# Shaping a minibinder against a PAS domain

The target is a PAS domain S-box protein from a Gammaproteobacteria bacterium, and the sequence may cover just one of its domains. Its site spans several strands, their neighboring loops and helices from both ends of the chain.

Target sequence: MNYSQEFENISDLIHNASVGIHFVNSDGIIIYANSTELEMLGYTEGEYIGHHTSEFQLEDHILCDMMTRLGQQETLKNYPAKVKAKQGVKYVLFNSTAYFKDEKFVHTRCFAADIYKPVYDAFVSHSEYFK

Starting minibinder, 94 residues: MSDSDDDDDEAEFLDEYADELLEEAQEALKLFLKEGDDLAKKELSFIFDILMAIVLVFKLTGQNERAEKLLKKLAKFPEYFNEEEKEMFEKLKQ

Backbone model:
Amino acid sequence: MNYSQEFENISDLIHNASVGIHFVNSDGIIIYANSTELEMLGYTEGEYIGHHTSEFQLEDHILCDMMTRLGQQETLKNYPAKVKAKQGVKYVLFNSTAYFKDEKFVHTRCFAADIYKPVYDAFVSHSEYFK
Amino acid sequence: MSDSDDDDDEAEFLDEYADELLEEAQEALKLFLKEGDDLAKKELSFIFDILMAIVLVFKLTGQNERAEKLLKKLAKFPEYFNEEEKEMFEKLKQ
Repeated sequence: MNYSQEFENISDLIHNASVGIHFVNSDGIIIYANSTELEMLGYTEGEYIGHHTSEFQLEDHILCDMMTRLGQQETLKNYPAKVKAKQGVKYVLFNSTAYFKDEKFVHTRCFAADIYKPVYDAFVSHSEYFK
Repeated sequence: MSDSDDDDDEAEFLDEYADELLEEAQEALKLFLKEGDDLAKKELSFIFDILMAIVLVFKLTGQNERAEKLLKKLAKFPEYFNEEEKEMFEKLKQ
């Protein structure tokens, strides 16, 4: 996999990170996830990496909006969403950018934190505070 | 009418969550300062934004003392806020 060198440079951050990290390629396939994201969602590596991100998104229109904006080089900041974790629905906050090489989309770089419902509600209902 | 004991239990839970996030912010900051790691900087910013959302939740639920206490803890990091975080921090202090 061409991703091993890039992921080696972030391995110490992964061990100490409180947030999930994952990358999604242009086909919508999850190509990397750190241990925090796997534990947060309750999936094994084989259940998560190599799968299409739509398998884990509760709301298809939200996923479509995120991927469209990232494909247009927008940054997603404090983007609240509901995801399908193994044990049920989780509330998640995404901070995501897209990596482009020679003006071509390569993959997303997504930070994901599970958050409690009151925090999720704050991001949904009071987004003006977090723009 | 809402049960004040239930509101206090949720607020105490959010306080503990905020304290955990503050500890993780300290660790991310240490890594950023030691190595200049862009991922540590992004993690730190992410944590700050969640902490500011918790302050807002405290204000919206009438937990103003908890909001002020958390704002004072956040005041130890303002040189590491991005421009949007600086603006949000000032709004929350009002």

All structures and binding effects here are predicted by computer, not measured in a laboratory. Every edit is made in the binder, and each mutant is compared with the parent sequence, meaning the best design so far.

## 1. Leucine 60 to phenylalanine

The first edit is leucine 60 to phenylalanine, and predicted binding worsens sharply. In the parent sequence, Leu60 on the binder's second helix rests against target His126. The mutant has no reliable bound arrangement, which suggests that a bulky ring fits poorly here. Leucine stays.

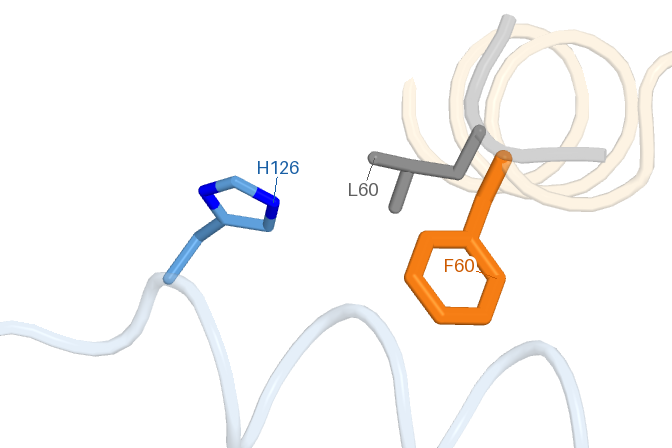
Leucine 60 to phenylalanine beside target His126, with the old side chain gray, the new one orange and the target blue. In every panel, a dashed line is a polar contact in that particular model; the text follows the consensus of the predictions, so the two can differ.

## 2. Edits at 16, 49 and 56

With glutamate 16 to lysine, aspartate 49 to serine and leucine 56 to methionine, predicted recognition of the target roughly equals that of the parent sequence. Position 16 makes no steady contact either way. Ser49 keeps a hydrogen bond to target Asn78 but gives up the salt bridge to target Lys77, which binder Glu84 takes over. Met56 touches target His126 and Tyr129 but loses Phe130. Gains and losses may cancel, and no edit is kept.

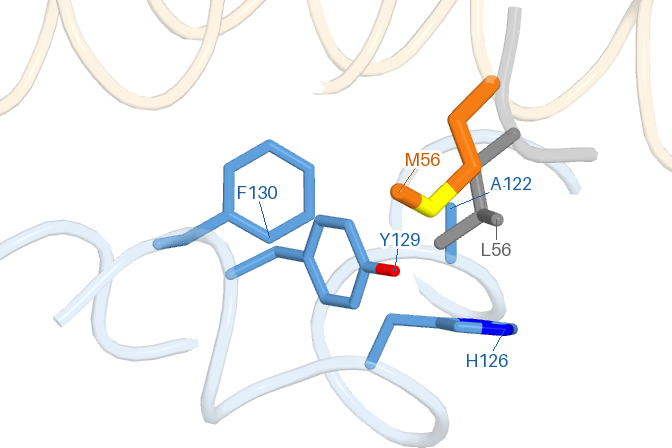
Leucine 56 to methionine, with target His126, Tyr129 and Phe130.

## 3. Edits at 31, 39, 43 and 56

The mutant combining leucine 31 to tyrosine, leucine 39 to isoleucine, glutamate 43 to aspartate and leucine 56 to phenylalanine is predicted to bind far less strongly than the parent sequence. The original residues cover target Leu13, Phe111, Ala17, Ser18 and the aromatic cluster of His126, Tyr129 and Phe130. No dependable complex emerges, so the cause cannot be located, and the set is dropped.

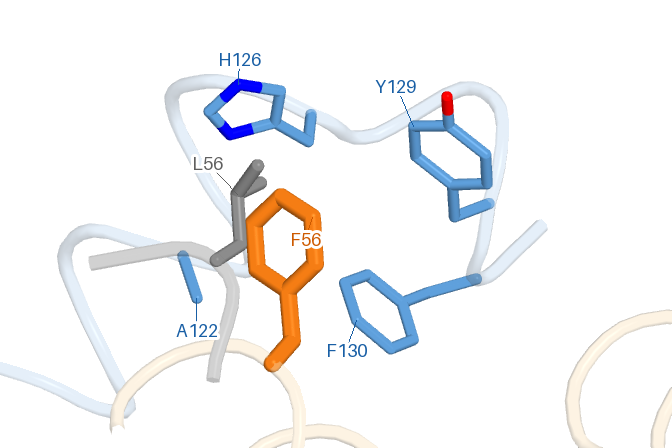
Leucine 56 to phenylalanine, with target Ala122, His126, Tyr129 and Phe130.

## 4. Aspartate 49 to serine

Under aspartate 49 to serine alone, predicted binding is much better. This second-helix position again keeps its hydrogen bond to target Asn78, while Glu84 on the binder's fourth helix pairs with target Lys77. A small neutral hydroxyl probably costs less to bury than a carboxylate. The result also implies that one or both companion edits in mutant 2 offset the benefit. This becomes the parent sequence.

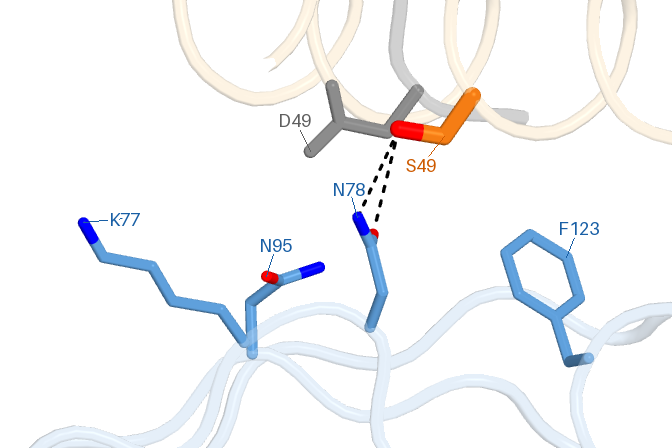
Aspartate 49 to serine, with target Lys77, Asn78, Asn95 and Phe123.

## 5. Edits at 43, 84 and 91

For glutamate 43 to leucine, glutamate 84 to tryptophan and lysine 91 to alanine, predicted affinity falls. The binder shifts: Leu43 leaves target Ser18 for Ile14 and Phe111, and Trp84 abandons target Lys77 to lie against Tyr129 and Phe130 and hydrogen bond to nearby backbone. Ala91 loses the lysine's contacts with target Glu128 and Tyr129. The new packing apparently cannot repay the lost polar pairings, and the parent sequence stands.

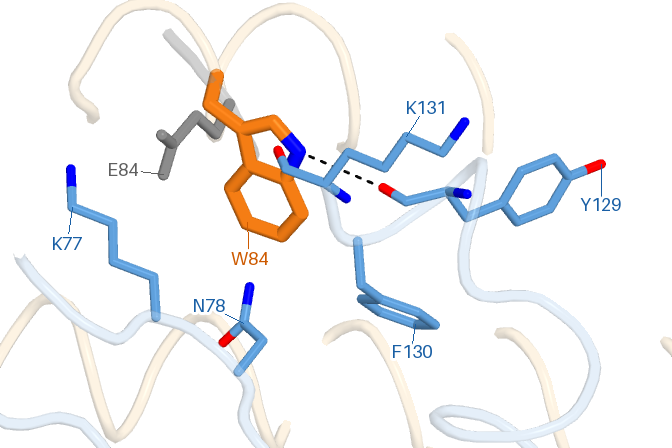
Glutamate 84 to tryptophan, with target Lys77, Tyr129, Phe130 and Lys131.

## 6. Edits at 46, 56 and 92

Next come phenylalanine 46 to methionine, leucine 56 to methionine and leucine 92 to isoleucine, and modelled binding worsens greatly. Met46 no longer reaches target Val19 or Leu93. Met56 retains only target His126, while Ile92 and the binder's unedited Met88 both lose target Tyr129. A weakened grip on the aromatic cluster is a plausible cause. All three edits are discarded.

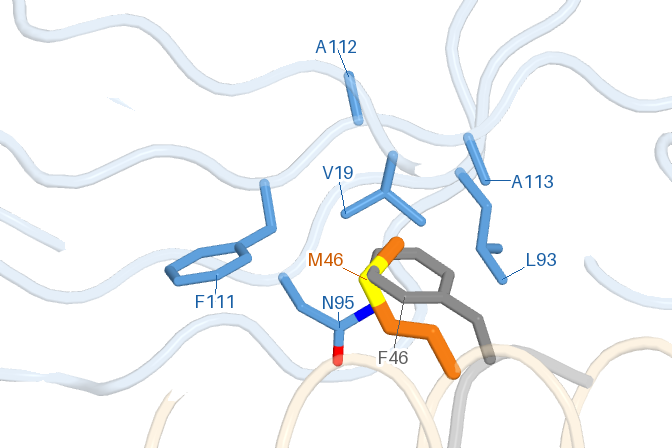
Phenylalanine 46 to methionine, with target Val19, Leu93, Asn95 and Phe111.

## 7. Threonine 61 to leucine

In the threonine 61 to leucine mutant, computed recognition is poorer than in the parent sequence. Neither side chain at this second-helix position steadily touches the target. Small contact changes elsewhere run both ways and do not explain the decline. Threonine is retained.

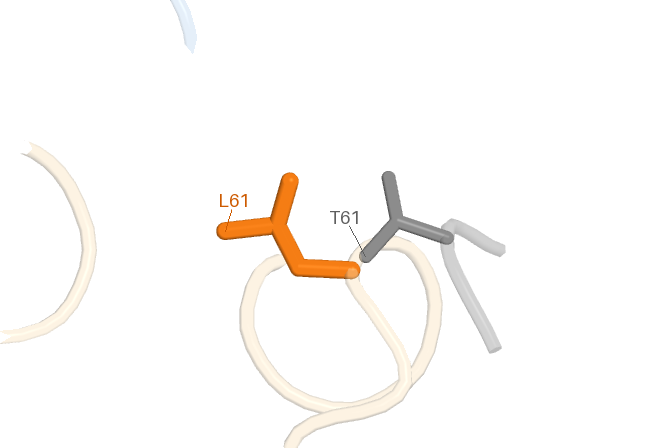
Threonine 61 to leucine, with no target residue near enough to draw.

## 8. Edits at 43, 46 and 50

With glutamate 43 to arginine, phenylalanine 46 to glycine and isoleucine 50 to tyrosine, the binder is expected to bind far less strongly. No convincing placement is found. Glycine removes the side chain covering the target's strands and tends to destabilize helices. Tyrosine may crowd target Ile115 and Val119, and arginine reverses the charge beside target Ser18. Any of these could contribute, and none is kept.

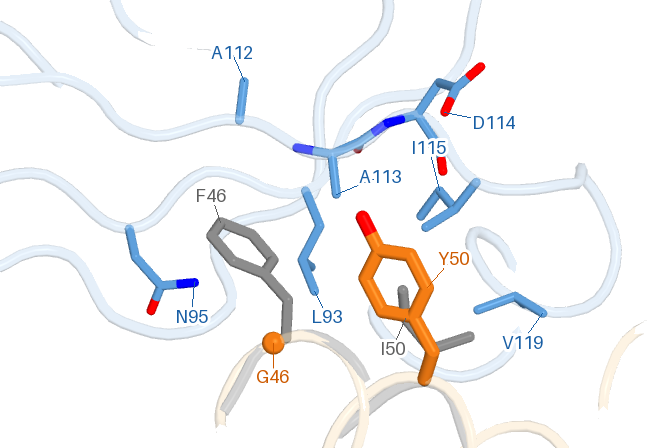
Isoleucine 50 to tyrosine and phenylalanine 46 to glycine, overlaid on the parent's pose near target Leu93, Asn95, Ile115 and Val119.

## 9. Edits at 13, 35, 43 and 46

Under phenylalanine 13 to glycine, glutamate 35 to threonine, glutamate 43 to glutamine and phenylalanine 46 to isoleucine, predicted binding is better. Gly13 only grazes target Tyr116, and position 35 stays off the interface. Gln43 preserves the hydrogen bond to target Ser18 without a charge. Ile46 covers less than phenylalanine, touching just target Asn95 and Phe111, while binder Tyr17, Leu31 and Ile50 regain contacts. Smaller side chains may let the helices settle, though no single edit can be credited. All four enter the parent sequence.

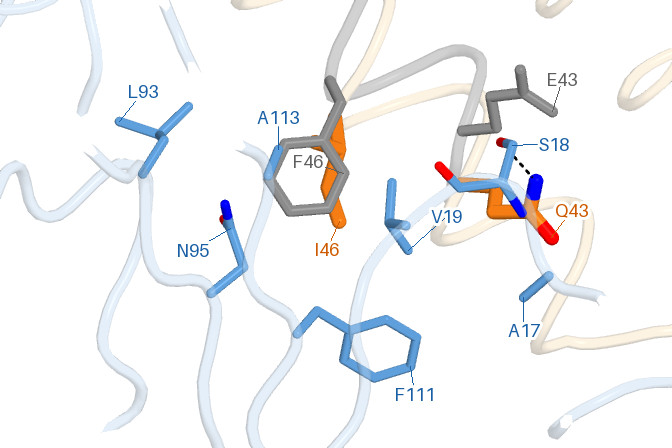
Phenylalanine 46 to isoleucine and glutamate 43 to glutamine, with target Ala17, Ser18, Asn95 and Phe111.

## 10. Methionine 52 to lysine

For methionine 52 to lysine, modelled affinity falls. Both residues merely brush target Phe130, but the binder's fourth helix loosens: Glu84, Met88 and Lys91 lose contacts with target Lys77, Phe130 and Tyr129, respectively. The nonpolar methionine may help support that helix, and it stays.

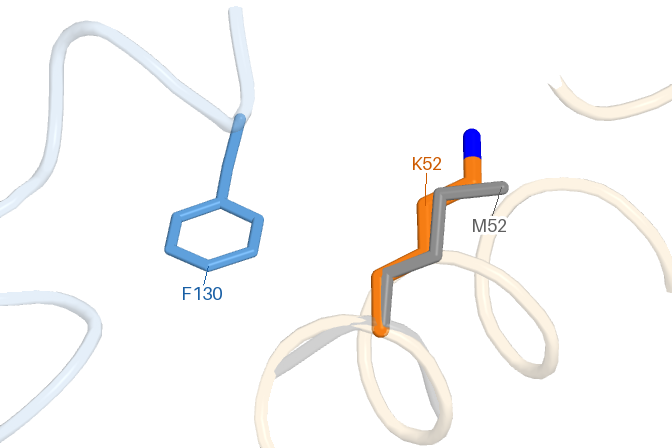
Methionine 52 to lysine beside target Phe130.

## 11. Edits at 13, 43, 46 and 84

Here the edits are glycine 13 to valine, glutamine 43 to histidine, isoleucine 46 to histidine and glutamate 84 to glutamine, and predicted binding worsens markedly. Val13 restores packing against target Tyr116, but His43 loses the hydrogen bond to target Ser18 and Gln84 the salt bridge to target Lys77. His46 puts a polar ring against target Phe111. The same polar pairings disappear in mutant 5, hinting that they matter. The parent sequence is unchanged.

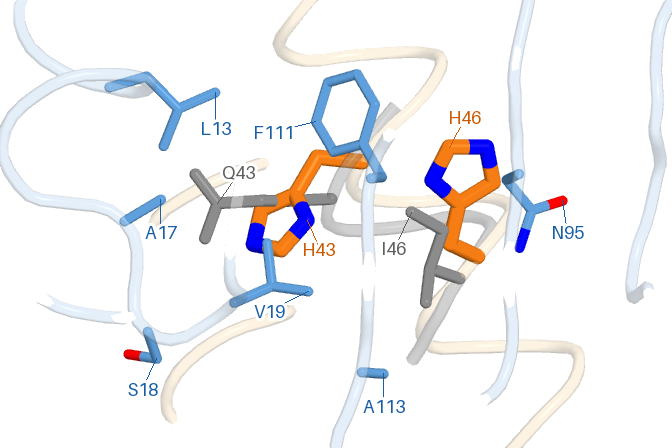
Isoleucine 46 and glutamine 43 to histidine, with target Leu13, Ser18, Val19, Asn95 and Phe111.

## 12. Leucine 31 to glutamate

In the leucine 31 to glutamate mutant, predicted recognition is about equal to that of the parent sequence. This first-helix position goes from packing against target Leu13 to skimming it, so the contact appears peripheral. The edit is not adopted.

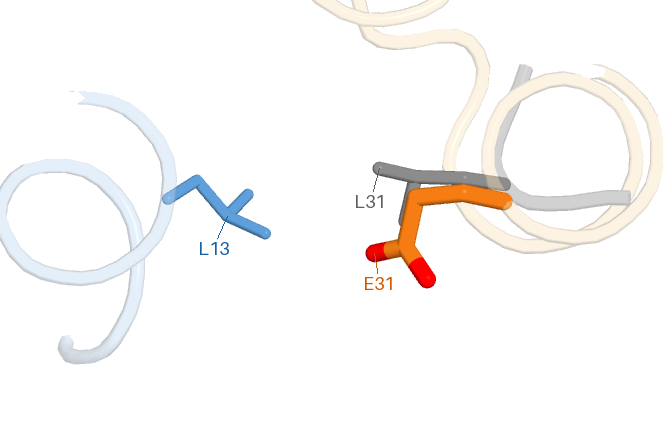
Leucine 31 to glutamate beside target Leu13.

## 13. Edits at 31, 43 and 54

The mutant with leucine 31 to threonine, glutamine 43 to serine and isoleucine 54 to valine is predicted to bind about as strongly as the parent sequence. Thr31 hardly reaches target Leu13, which binder Asp37 now touches, and position 54 remains marginal to target Val119. Ser43 loses the hydrogen bond to target Ser18, so that bond alone seems dispensable. Nothing is carried forward.

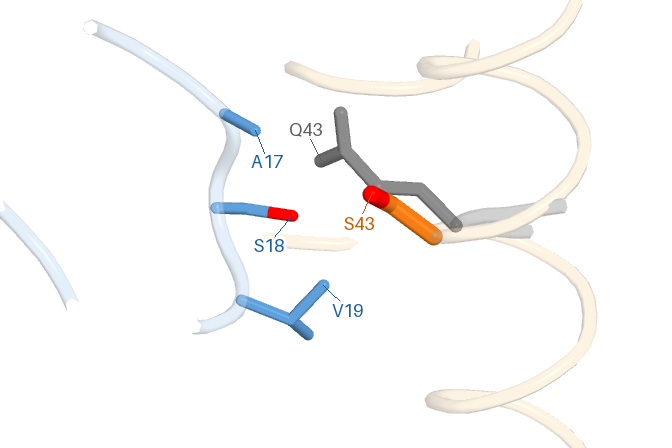
Glutamine 43 to serine, with target Ala17, Ser18 and Val19.

## 14. Edits at 17, 39, 84 and 91

Under tyrosine 17 to arginine, leucine 39 to phenylalanine, glutamate 84 to tryptophan and lysine 91 to glutamate, computed binding is far worse. The edits disturb contacts across the site, including those with target Tyr116, Phe111, Lys77 and Tyr129. Without a trustworthy model of the complex, their effects cannot be separated. All are set aside.

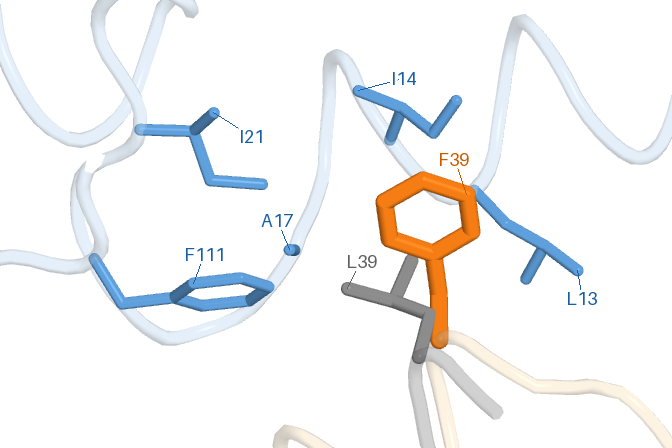
Leucine 39 to phenylalanine, with target Leu13, Ile14, Ile21 and Phe111.

## 15. Edits at 9, 10 and 60

For aspartate 9 to alanine, glutamate 10 to leucine and leucine 60 to aspartate, predicted affinity rises. Position 9 has no steady partner. Leu10 packs against target Pro118, a nonpolar ring that glutamate scarcely reached. Asp60 replaces packing against target His126 with a hydrogen bond, a natural pairing for carboxylate and imidazole. Either new contact could help, and the three edits together form the new parent sequence.

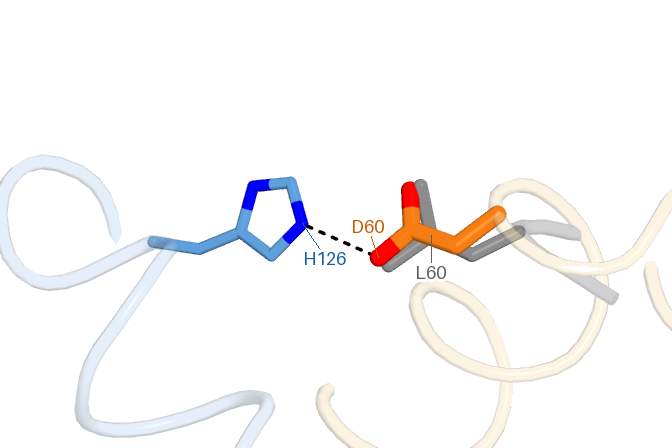
Leucine 60 to aspartate beside target His126.

## 16. Edits at 49, 53 and 57

With serine 49 to phenylalanine, alanine 53 to glutamine and valine 57 to leucine, predicted binding worsens severely. The smaller originals sit against target Asn78, Phe123, Phe130 and Pro118. Enlarging all three probably overfills this close fit, although the bound arrangement is too uncertain to confirm it. The parent sequence remains.

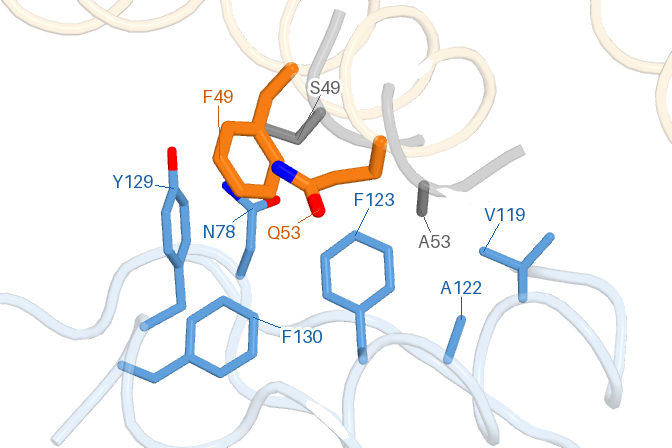
Serine 49 to phenylalanine and alanine 53 to glutamine, with target Asn78, Phe123 and Phe130.

## 17. Edits at 16, 31 and 47

In the mutant carrying glutamate 16 to alanine, leucine 31 to glutamate and isoleucine 47 to phenylalanine, modelled recognition roughly matches the parent sequence. Ala16 stays clear of the target, Glu31 touches target Leu13, and Phe47 adds packing against target Ser18 and Val19. These extra contacts bring no evident net gain, and the edits are left out.

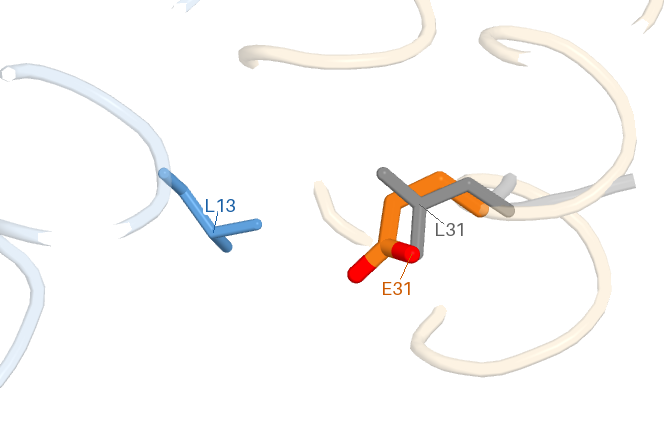
Leucine 31 to glutamate next to target Leu13.

## What the target favors

The best design is mutant 15, which also carries the edits of mutants 4 and 9. It has a confidently modelled interface and is predicted to bind far better than the start.

Final sequence: MSDSDDDDALAEGLDEYADELLEEAQEALKLFLKTGDDLAKKQLSIIFSILMAIVLVFKDTGQNERAEKLLKKLAKFPEYFNEEEKEMFEKLKQ

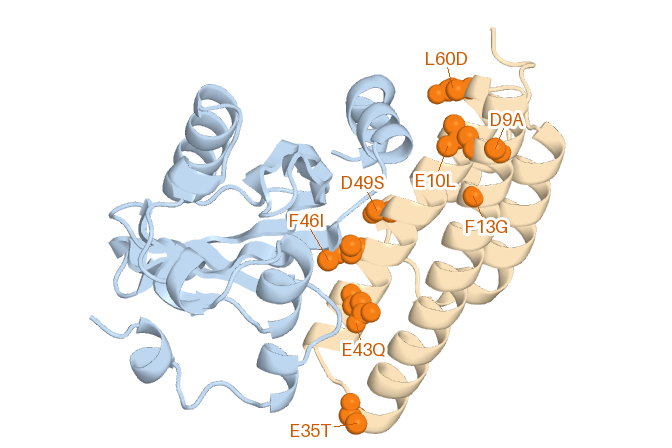
The final complex, with the target pale blue, the binder pale orange and side chains that differ from the start as orange spheres.

The predictions favor compact, mostly nonpolar side chains along the binder's second helix. Leu39 and Ile46 cover target Phe111, Ile50 and Ala53 meet target Phe123, and Val57 meets target Pro118. Leu56, joined by Met88 and Lys91 from the fourth helix, holds the target's aromatic cluster around Tyr129. On the first helix, Leu10 and Tyr17 rest on target Pro118 and Tyr116.

The favored polar contacts are a small neutral Ser49 at target Asn78, the clearest single gain, and an acidic Glu84 at target Lys77. Asp60 at target His126 and Gln43 at target Ser18 also fit, though neither is tested alone. Binder position 31 tolerates glutamate or threonine.

The predictions disfavor phenylalanine at binder position 60, lysine at 52 and leucine at 61. With less certainty, because the edits come in groups, they also argue against enlarging 49, 50, 53 and 57, replacing Leu56, or removing the charge at 84.